Interviewer: This site on a YdhG-like domain-containing protein from Leptospira poses a problem of mixed chemistry: a binder has to cover hydrophobic side chains lying between an acidic stretch and a lysine-rich one.

The target sequence is MPSPHRNQSNQNKWSQKYPLPSEEVSSYYFSVPQSMLDQLIQIRTLIYELAEADERIGMIQECLKWGEPSFLTPITKSGSTIRLAKVDDSMFGIYFNCKTTIAQEIAIQFPELNCDGKRALNFSTNQKIPKTKLIVCLKKALLYHKRKFQIDKEI

The starting minibinder, 84 residues long, is HELVRELERILRIIFIIQGQIFERLAATLPEQQEEEARRTGGGGSEEAAAAQDDADAAMLIRYRKMAKRIGLGFKGIIAAVAAQ

Here is the predicted structure of the unmutated complex.
Amino acid sequence: MPSPHRNQSNQNKWSQKYPLPSEEVSSYYFSVPQSMLDQLIQIRTLIYELAEADERIGMIQECLKWGEPSFLTPITKSGSTIRLAKVDDSMFGIYFNCKTTIAQEIAIQFPELNCDGKRALNFSTNQKIPKTKLIVCLKKALLYHKRKFQIDKEI
Amino acid sequence: HELVRELERILRIIFIIQGQIFERLAATLPEQQEEEARRTGGGGSEEAAAAQDDADAAMLIRYRKMAKRIGLGFKGIIAAVAAQ
Repeated sequence: MPSPHRNQSNQNKWSQKYPLPSEEVSSYYFSVPQSMLDQLIQIRTLIYELAEADERIGMIQECLKWGEPSFLTPITKSGSTIRLAKVDDSMFGIYFNCKTTIAQEIAIQFPELNCDGKRALNFSTNQKIPKTKLIVCLKKALLYHKRKFQIDKEI
Repeated sequence: HELVRELERILRIIFIIQGQIFERLAATLPEQQEEEARRTGGGGSEEAAAAQDDADAAMLIRYRKMAKRIGLGFKGIIAAVAAQ
């Protein structure tokens, strides 16, 4: 039987540094329009770079949840799940757990971003990714359970 | 070990200060980008604005990497003291 995981040998540079965890996740990324893929790649890279730079976040587990790439912090349990998803051919989004305050905080701190204040931060496929602002937004999720209640416990 | 406890307290203070520095940088950089856009009257290229945002984002990641190295080094000092 042919190996469904041979996509590792055909990976672009963006997946060589942070390997795709499965063929299912790879298939999602390669199913979206190319310009959207380039934007999702930028956000994916920021998530992994933030985790690499901050030991409180630890290892990222990337898997599909409801058919869409999701990012968890299973070792440290520092974060709330981040999900990336195509909305339509012209829009994609970053999704946060609606029971957290993350999307509300983003909407207050960055009113110029298209955030619904409940769970979704949306972008047009033709807009530039605001990386500096996204680092703040992603960090809110990746350290959600550590930033207010558990800083003393990390020592 | 009383010295170990003091060093652990110092490490907590270091983490708090590092977090405060990051939050101030993260708040300031977008404002500086917007002020530069107003000063140039919107005459700067979209490529130049994107390059500046790329540089600012890289700087934030670099500061987090530096903070990580400092924390690991201090934890190593604590472990060495505790092994006495």

How do they meet?

Designer: Every structure and binding effect here comes from a computational prediction, and none is measured. The binder's second helix makes most of the contacts, running from target Lys128, past Ile135, to Asp54. Its first helix adds contacts near target Lys133 and Lys139. Each mutant is made from the current lead, initially the starting design, and compared with it.

Interviewer: Is binding gained or reduced by changing binder isoleucine 16 to methionine?

Designer: Neither; predicted binding is about the same. Ile16, in the first helix, only grazes target Ile151, and methionine finds no lasting contact. There seems little to lose here, and the lead stays as it is.

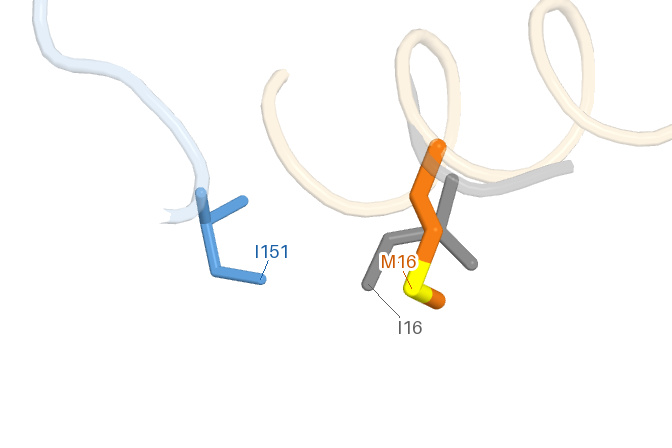
Binder isoleucine 16 to methionine near target Ile151, with the old side chain gray, the new one orange and the target blue. The close-ups each come from a single predicted structure, whose polar contacts are dashed; only those that persist from model to model count as bonds in the text.

Interviewer: Where does phenylalanine 15 to isoleucine stand relative to the current lead?

Designer: Far behind in predicted binding. Phe15, in the first helix, just brushes target Glu55, yet the mutant cannot be placed reliably on the target. That light contact doesn't explain the loss, though a beta-branched side chain may suit this helix less well.

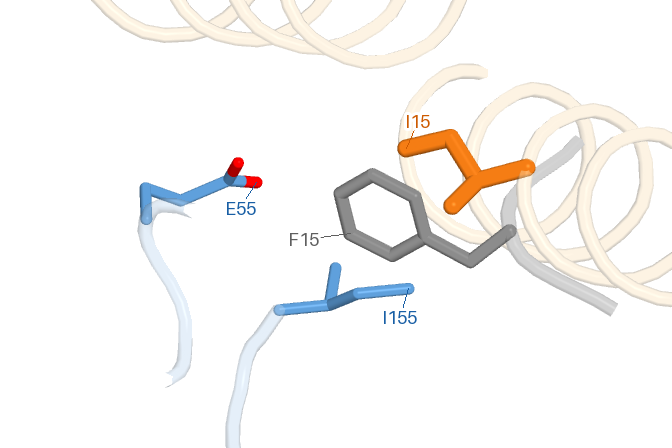
Binder phenylalanine 15 to isoleucine, overlaid on the lead's pose, with target Glu55 and Ile155.

Interviewer: Any binding penalty from arginine 12 to aspartate?

Designer: Yes, a large predicted penalty. Arg12, also in the first helix, has no consistent target contact, and the mutant's placement is uncertain, so contacts give no answer. Aspartate is a poor helix former, and its charge might also repel target Asp152.

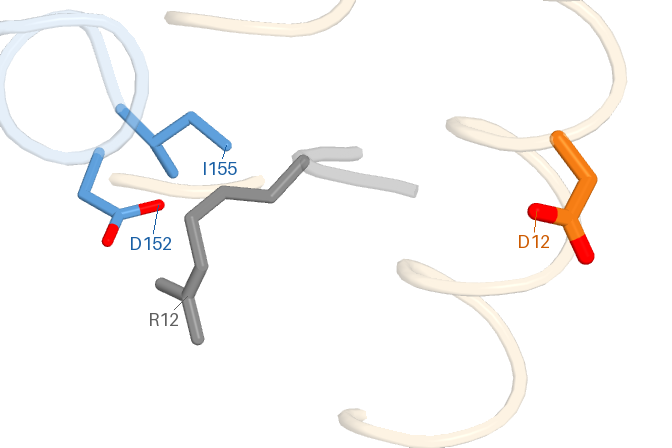
Binder arginine 12 to aspartate, overlaid on the lead's pose, with target Asp152 and Ile155.

Interviewer: Does isoleucine 61 to valine improve binding?

Designer: No, it is predicted to make binding much worse. From the second helix, Ile61 rests against target Leu50 and Ile135. Valine is only one carbon smaller, but no convincing complex emerges, suggesting that this hydrophobic patch needs isoleucine's full reach.

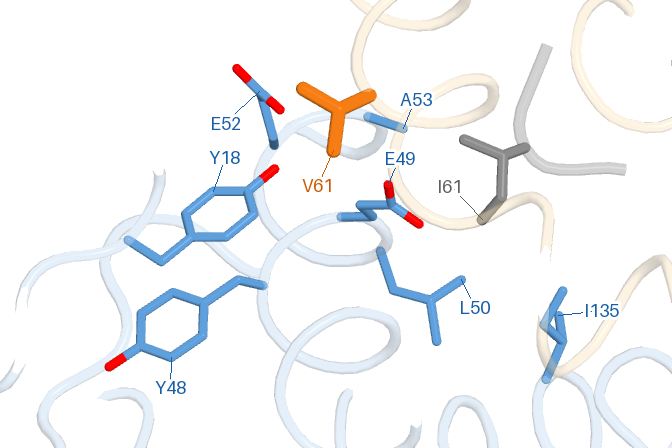
Binder isoleucine 61 to valine, overlaid on the lead's pose, with target residues including Glu49, Leu50 and Ile135.

Interviewer: Is binding gained or reduced with leucine 60 to serine?

Designer: Sharply reduced, the prediction says. Leu60, in the second helix, covers target Ile135, while the mutant has no dependable binding position. Small, polar serine probably leaves that greasy surface poorly covered.

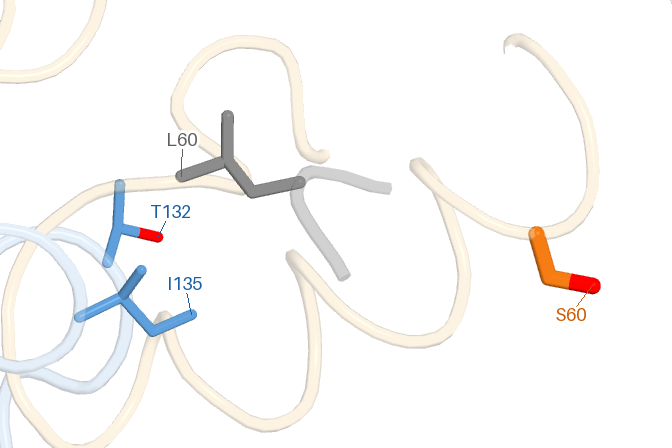
Binder leucine 60 to serine, overlaid on the lead's pose, with target Thr132 and Ile135.

Interviewer: How does lysine 68 to isoleucine compare with the current lead?

Designer: Its computed binding falls far behind. Lys68, further along the second helix, hydrogen-bonds to the backbone of target Glu52 and lies against target Ala53. Isoleucine touches target Asp54 instead. Its side chain cannot donate a hydrogen bond, and hydrocarbon is probably a poor substitute for an amine beside this acidic stretch.

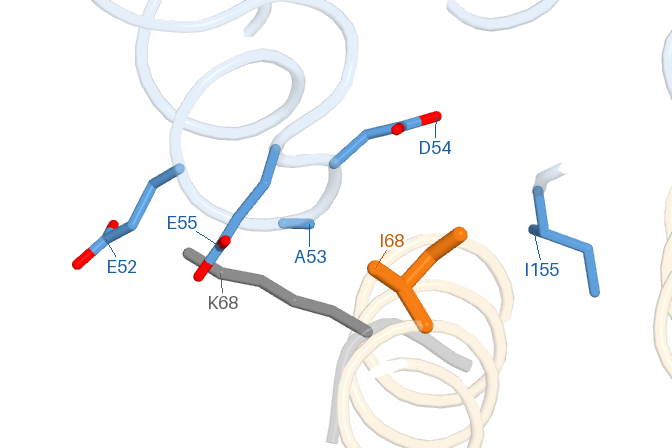
Binder lysine 68 to isoleucine, with target residues including Glu52, Ala53 and Asp54.

Interviewer: Any penalty from leucine 11 to proline?

Designer: Yes, a heavy one is predicted. Leu11 holds no steady contact with the target, but the mutant has no clear docking position. Proline lacks the backbone amide hydrogen that a helix relies on, so it may distort the binder's first helix.

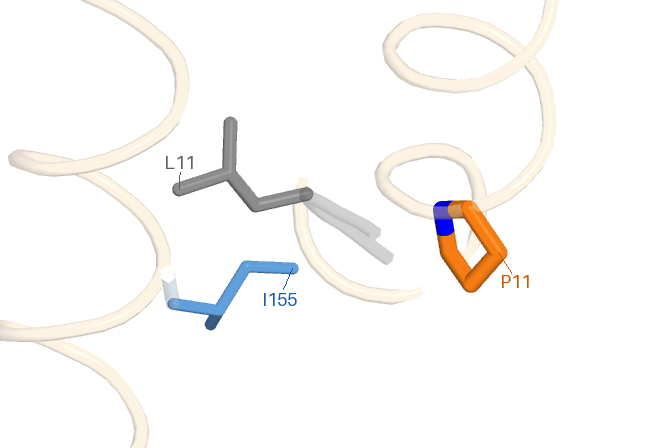
Binder leucine 11 to proline, overlaid on the lead's pose, with target Ile155.

Interviewer: Does alanine 57 to tyrosine help binding?

Designer: No, modelled binding is far worse. Ala57, in the second helix, sits against target Lys131, and its backbone hydrogen-bonds to target Thr132. With tyrosine, the complex becomes uncertain. The chains probably approach too closely here to admit a ring.

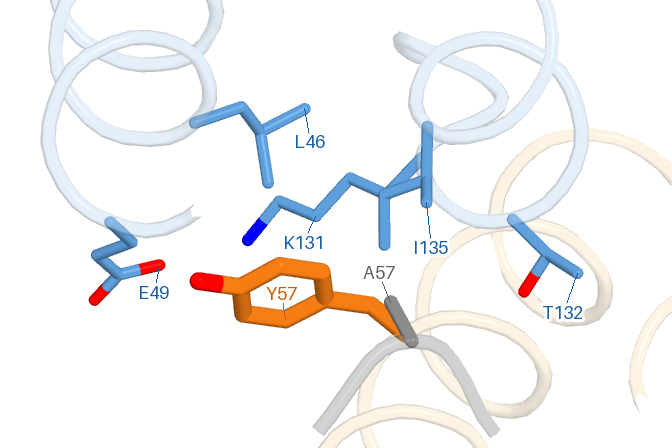
Binder alanine 57 to tyrosine, overlaid on the lead's pose, with target residues including Lys131, Thr132 and Ile135.

Interviewer: Is binding gained or reduced with alanine 26 to tryptophan?

Designer: Greatly reduced, by prediction. Ala26, in the first helix, lightly touches target Val136, and the mutant has no reliable fit to the target. A light contact need not mean spare room, and tryptophan may wedge the surfaces apart. The starting design remains the lead.

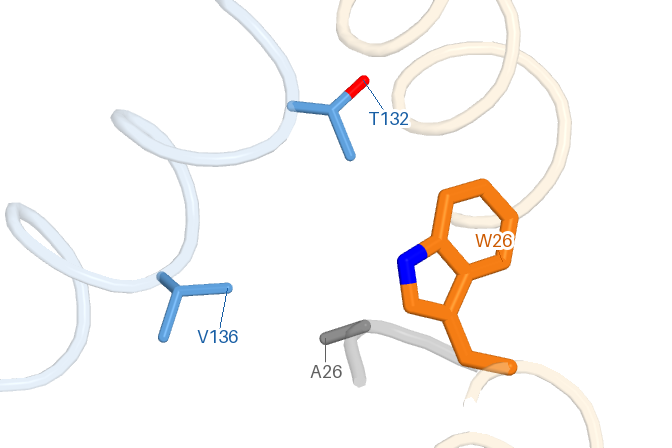
Binder alanine 26 to tryptophan, overlaid on the lead's pose, with target Thr132 and Val136.

Interviewer: Where does arginine 64 to serine stand against the current lead?

Designer: Ahead in predicted binding, so it becomes the lead. Arg64, in the second helix, forms a salt bridge with target Asp54 but also sits near the target's positive Arg56 and Lys139. Serine only skims target Ala53 and Lys139, while binder Leu29 now meets target Thr132. Relief from charge repulsion plausibly outweighs the lost bridge.

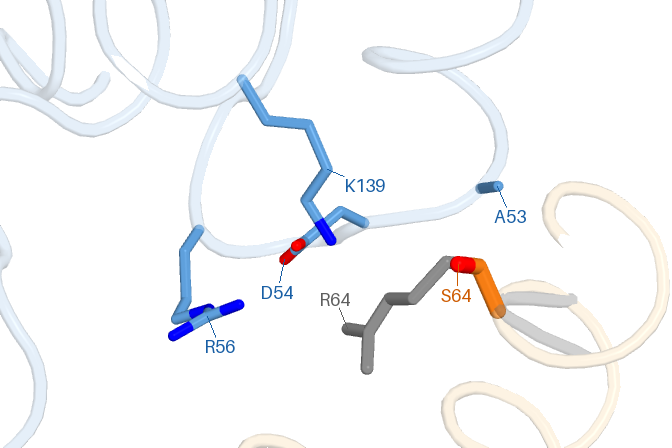
Binder arginine 64 to serine, with target Ala53, Asp54, Arg56 and Lys139.

Interviewer: Any binding penalty from glutamate 8 to arginine?

Designer: None is predicted, and no bonus either. Glu8, early in the first helix, has no stable target contact, and arginine grazes target Ile155. Binder Arg12 gains a salt bridge with target Asp152, and both it and binder Phe15 settle against target Ile155. Those contacts lie at the target's very end, which may be too mobile to reward them. The mutation is not kept.

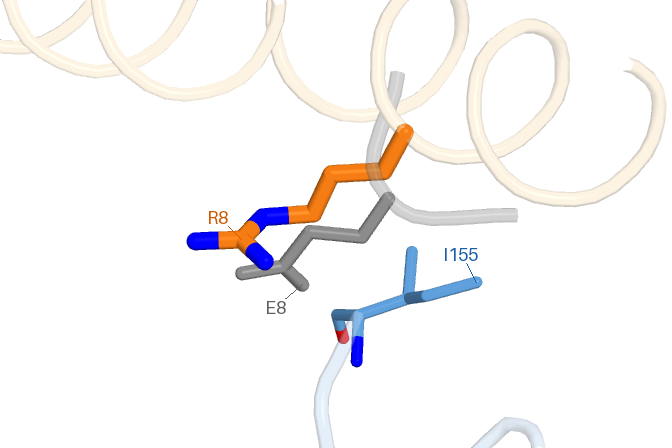
Binder glutamate 8 to arginine, with target Ile155.

Interviewer: Does leucine 72 to arginine improve binding?

Designer: No, it is computed to be roughly neutral. Leu72, in the second helix, hardly reaches target Glu55, whereas arginine lies against it and forms a salt bridge. However, binder Phe22 loses its contact with target Ile135, as does binder Leu29 with target Thr132. Gains and losses may cancel, and Leu72 stays.

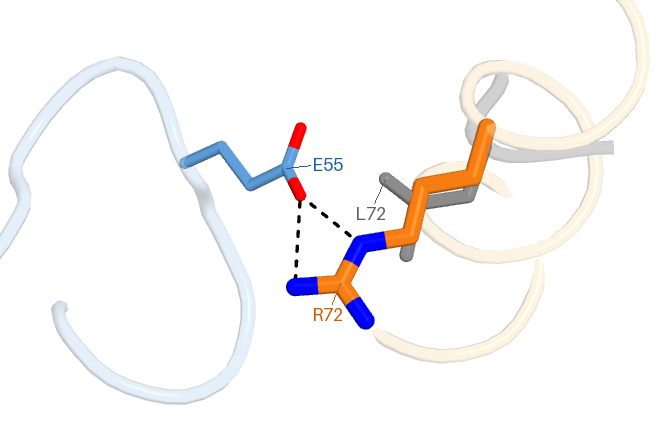
Binder leucine 72 to arginine, with target Glu55.

Interviewer: Is binding gained or reduced with leucine 29 to isoleucine?

Designer: Neither; it is essentially unchanged in the prediction. Both isomers lean on target Thr132 from the first helix, apparently doing the same job. The lead keeps Leu29.

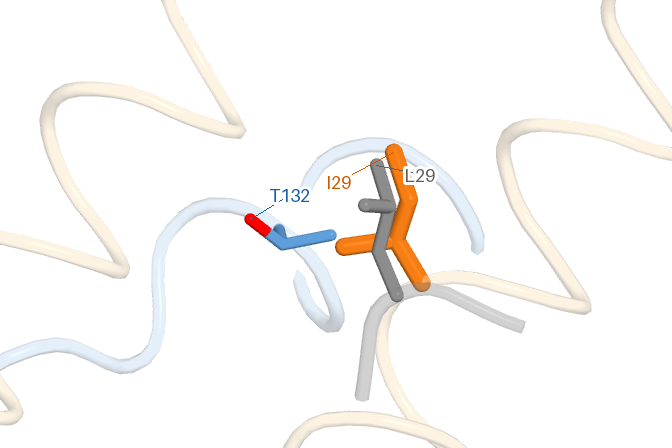
Binder leucine 29 to isoleucine, with target Thr132.

Interviewer: Where does proline 30 to leucine stand relative to the current lead?

Designer: Ahead in modelled binding, and it joins Ser64 in the lead. Pro30, in the first helix, contacts target Thr132 and Lys133. Leucine keeps those contacts and also reaches target Phe110, although binder Leu29 lets go of target Thr132. The gain could reflect hydrophobic contact with the ring, a more regular helix without proline, or both.

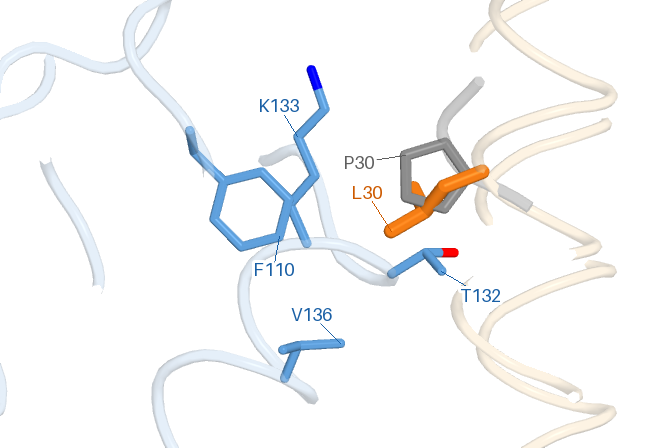
Binder proline 30 to leucine, with target Phe110, Thr132, Lys133 and Val136.

Interviewer: Any penalty from glycine 71 to arginine?

Designer: None; it is a predicted bonus, and the mutation is carried forward. Gly71, in the second helix, makes no regular target contact. Arginine forms a salt bridge with target Glu55, and binder Phe15 now rests against that glutamate too. Since arginine at binder position 72 reaches the same partner without benefit, the advantage here may lie in sparing existing contacts, or in replacing a flexible glycine within a helix.

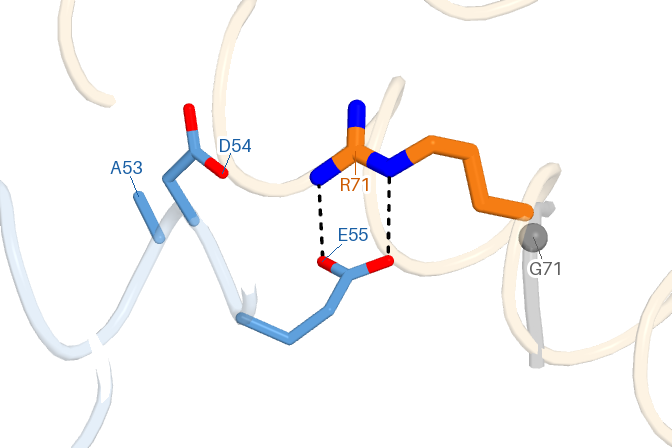
Binder glycine 71 to arginine, with target Ala53, Asp54 and Glu55.

Interviewer: Does isoleucine 16 to glutamine improve binding?

Designer: No, the expected effect is about neutral, and the lead is unchanged. Ile16 now brushes target Gln150, and glutamine makes no persistent contact. As with methionine, this suggests that the position contributes little to the interface.

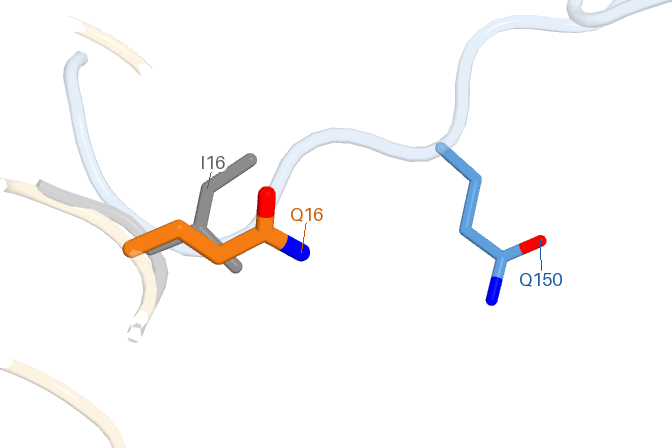
Binder isoleucine 16 to glutamine, with target Gln150.

Interviewer: Which design comes out best overall?

Designer: The one combining arginine 64 to serine, proline 30 to leucine and glycine 71 to arginine. Its predicted binding is far better than the starting design's, and its interface is modelled with confidence.

Its sequence is HELVRELERILRIIFIIQGQIFERLAATLLEQQEEEARRTGGGGSEEAAAAQDDADAAMLIRYSKMAKRIRLGFKGIIAAVAAQ

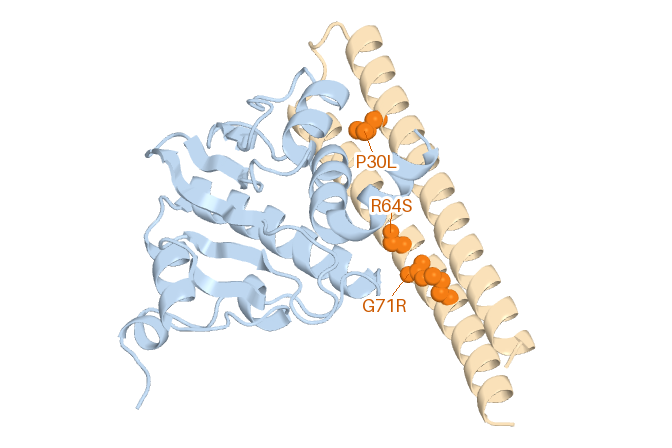
The whole final complex, with the target pale blue, the binder pale orange and the changed binder side chains Leu30, Ser64 and Arg71 as orange spheres.

Interviewer: What does this target want from a binder?

Designer: The predictions favor a hydrophobic center, with binder Leu60 and Ile61 covering target Ile135, and Ile61 also reaching target Leu50. Alongside, binder Phe22 lies against target Ile135 and Lys139, and binder Leu30 extends to target Phe110.

At the edges, they favor matched polar groups. Binder Asp53 hydrogen-bonds to the backbone of target Lys131 and Thr132, and binder Asp54 pairs with target Lys131, though no mutant tests either aspartate. On the target's acidic side, binder Lys68 hydrogen-bonds to the backbone of target Glu52, while binder Arg71 and Lys75 pair with target Glu55. The aromatic binder Phe15 lies against target Glu55 and Arg56. At binder position 64, near the target's positive charges, small, neutral serine is preferred to arginine.

In the binder, the predictions argue against bulky rings at Ala26 or Ala57, smaller side chains at Leu60 or Ile61, and isoleucine in place of Phe15 or Lys68. They also disfavor proline at position 11 and aspartate at position 12, so even positions without a steady target contact need care.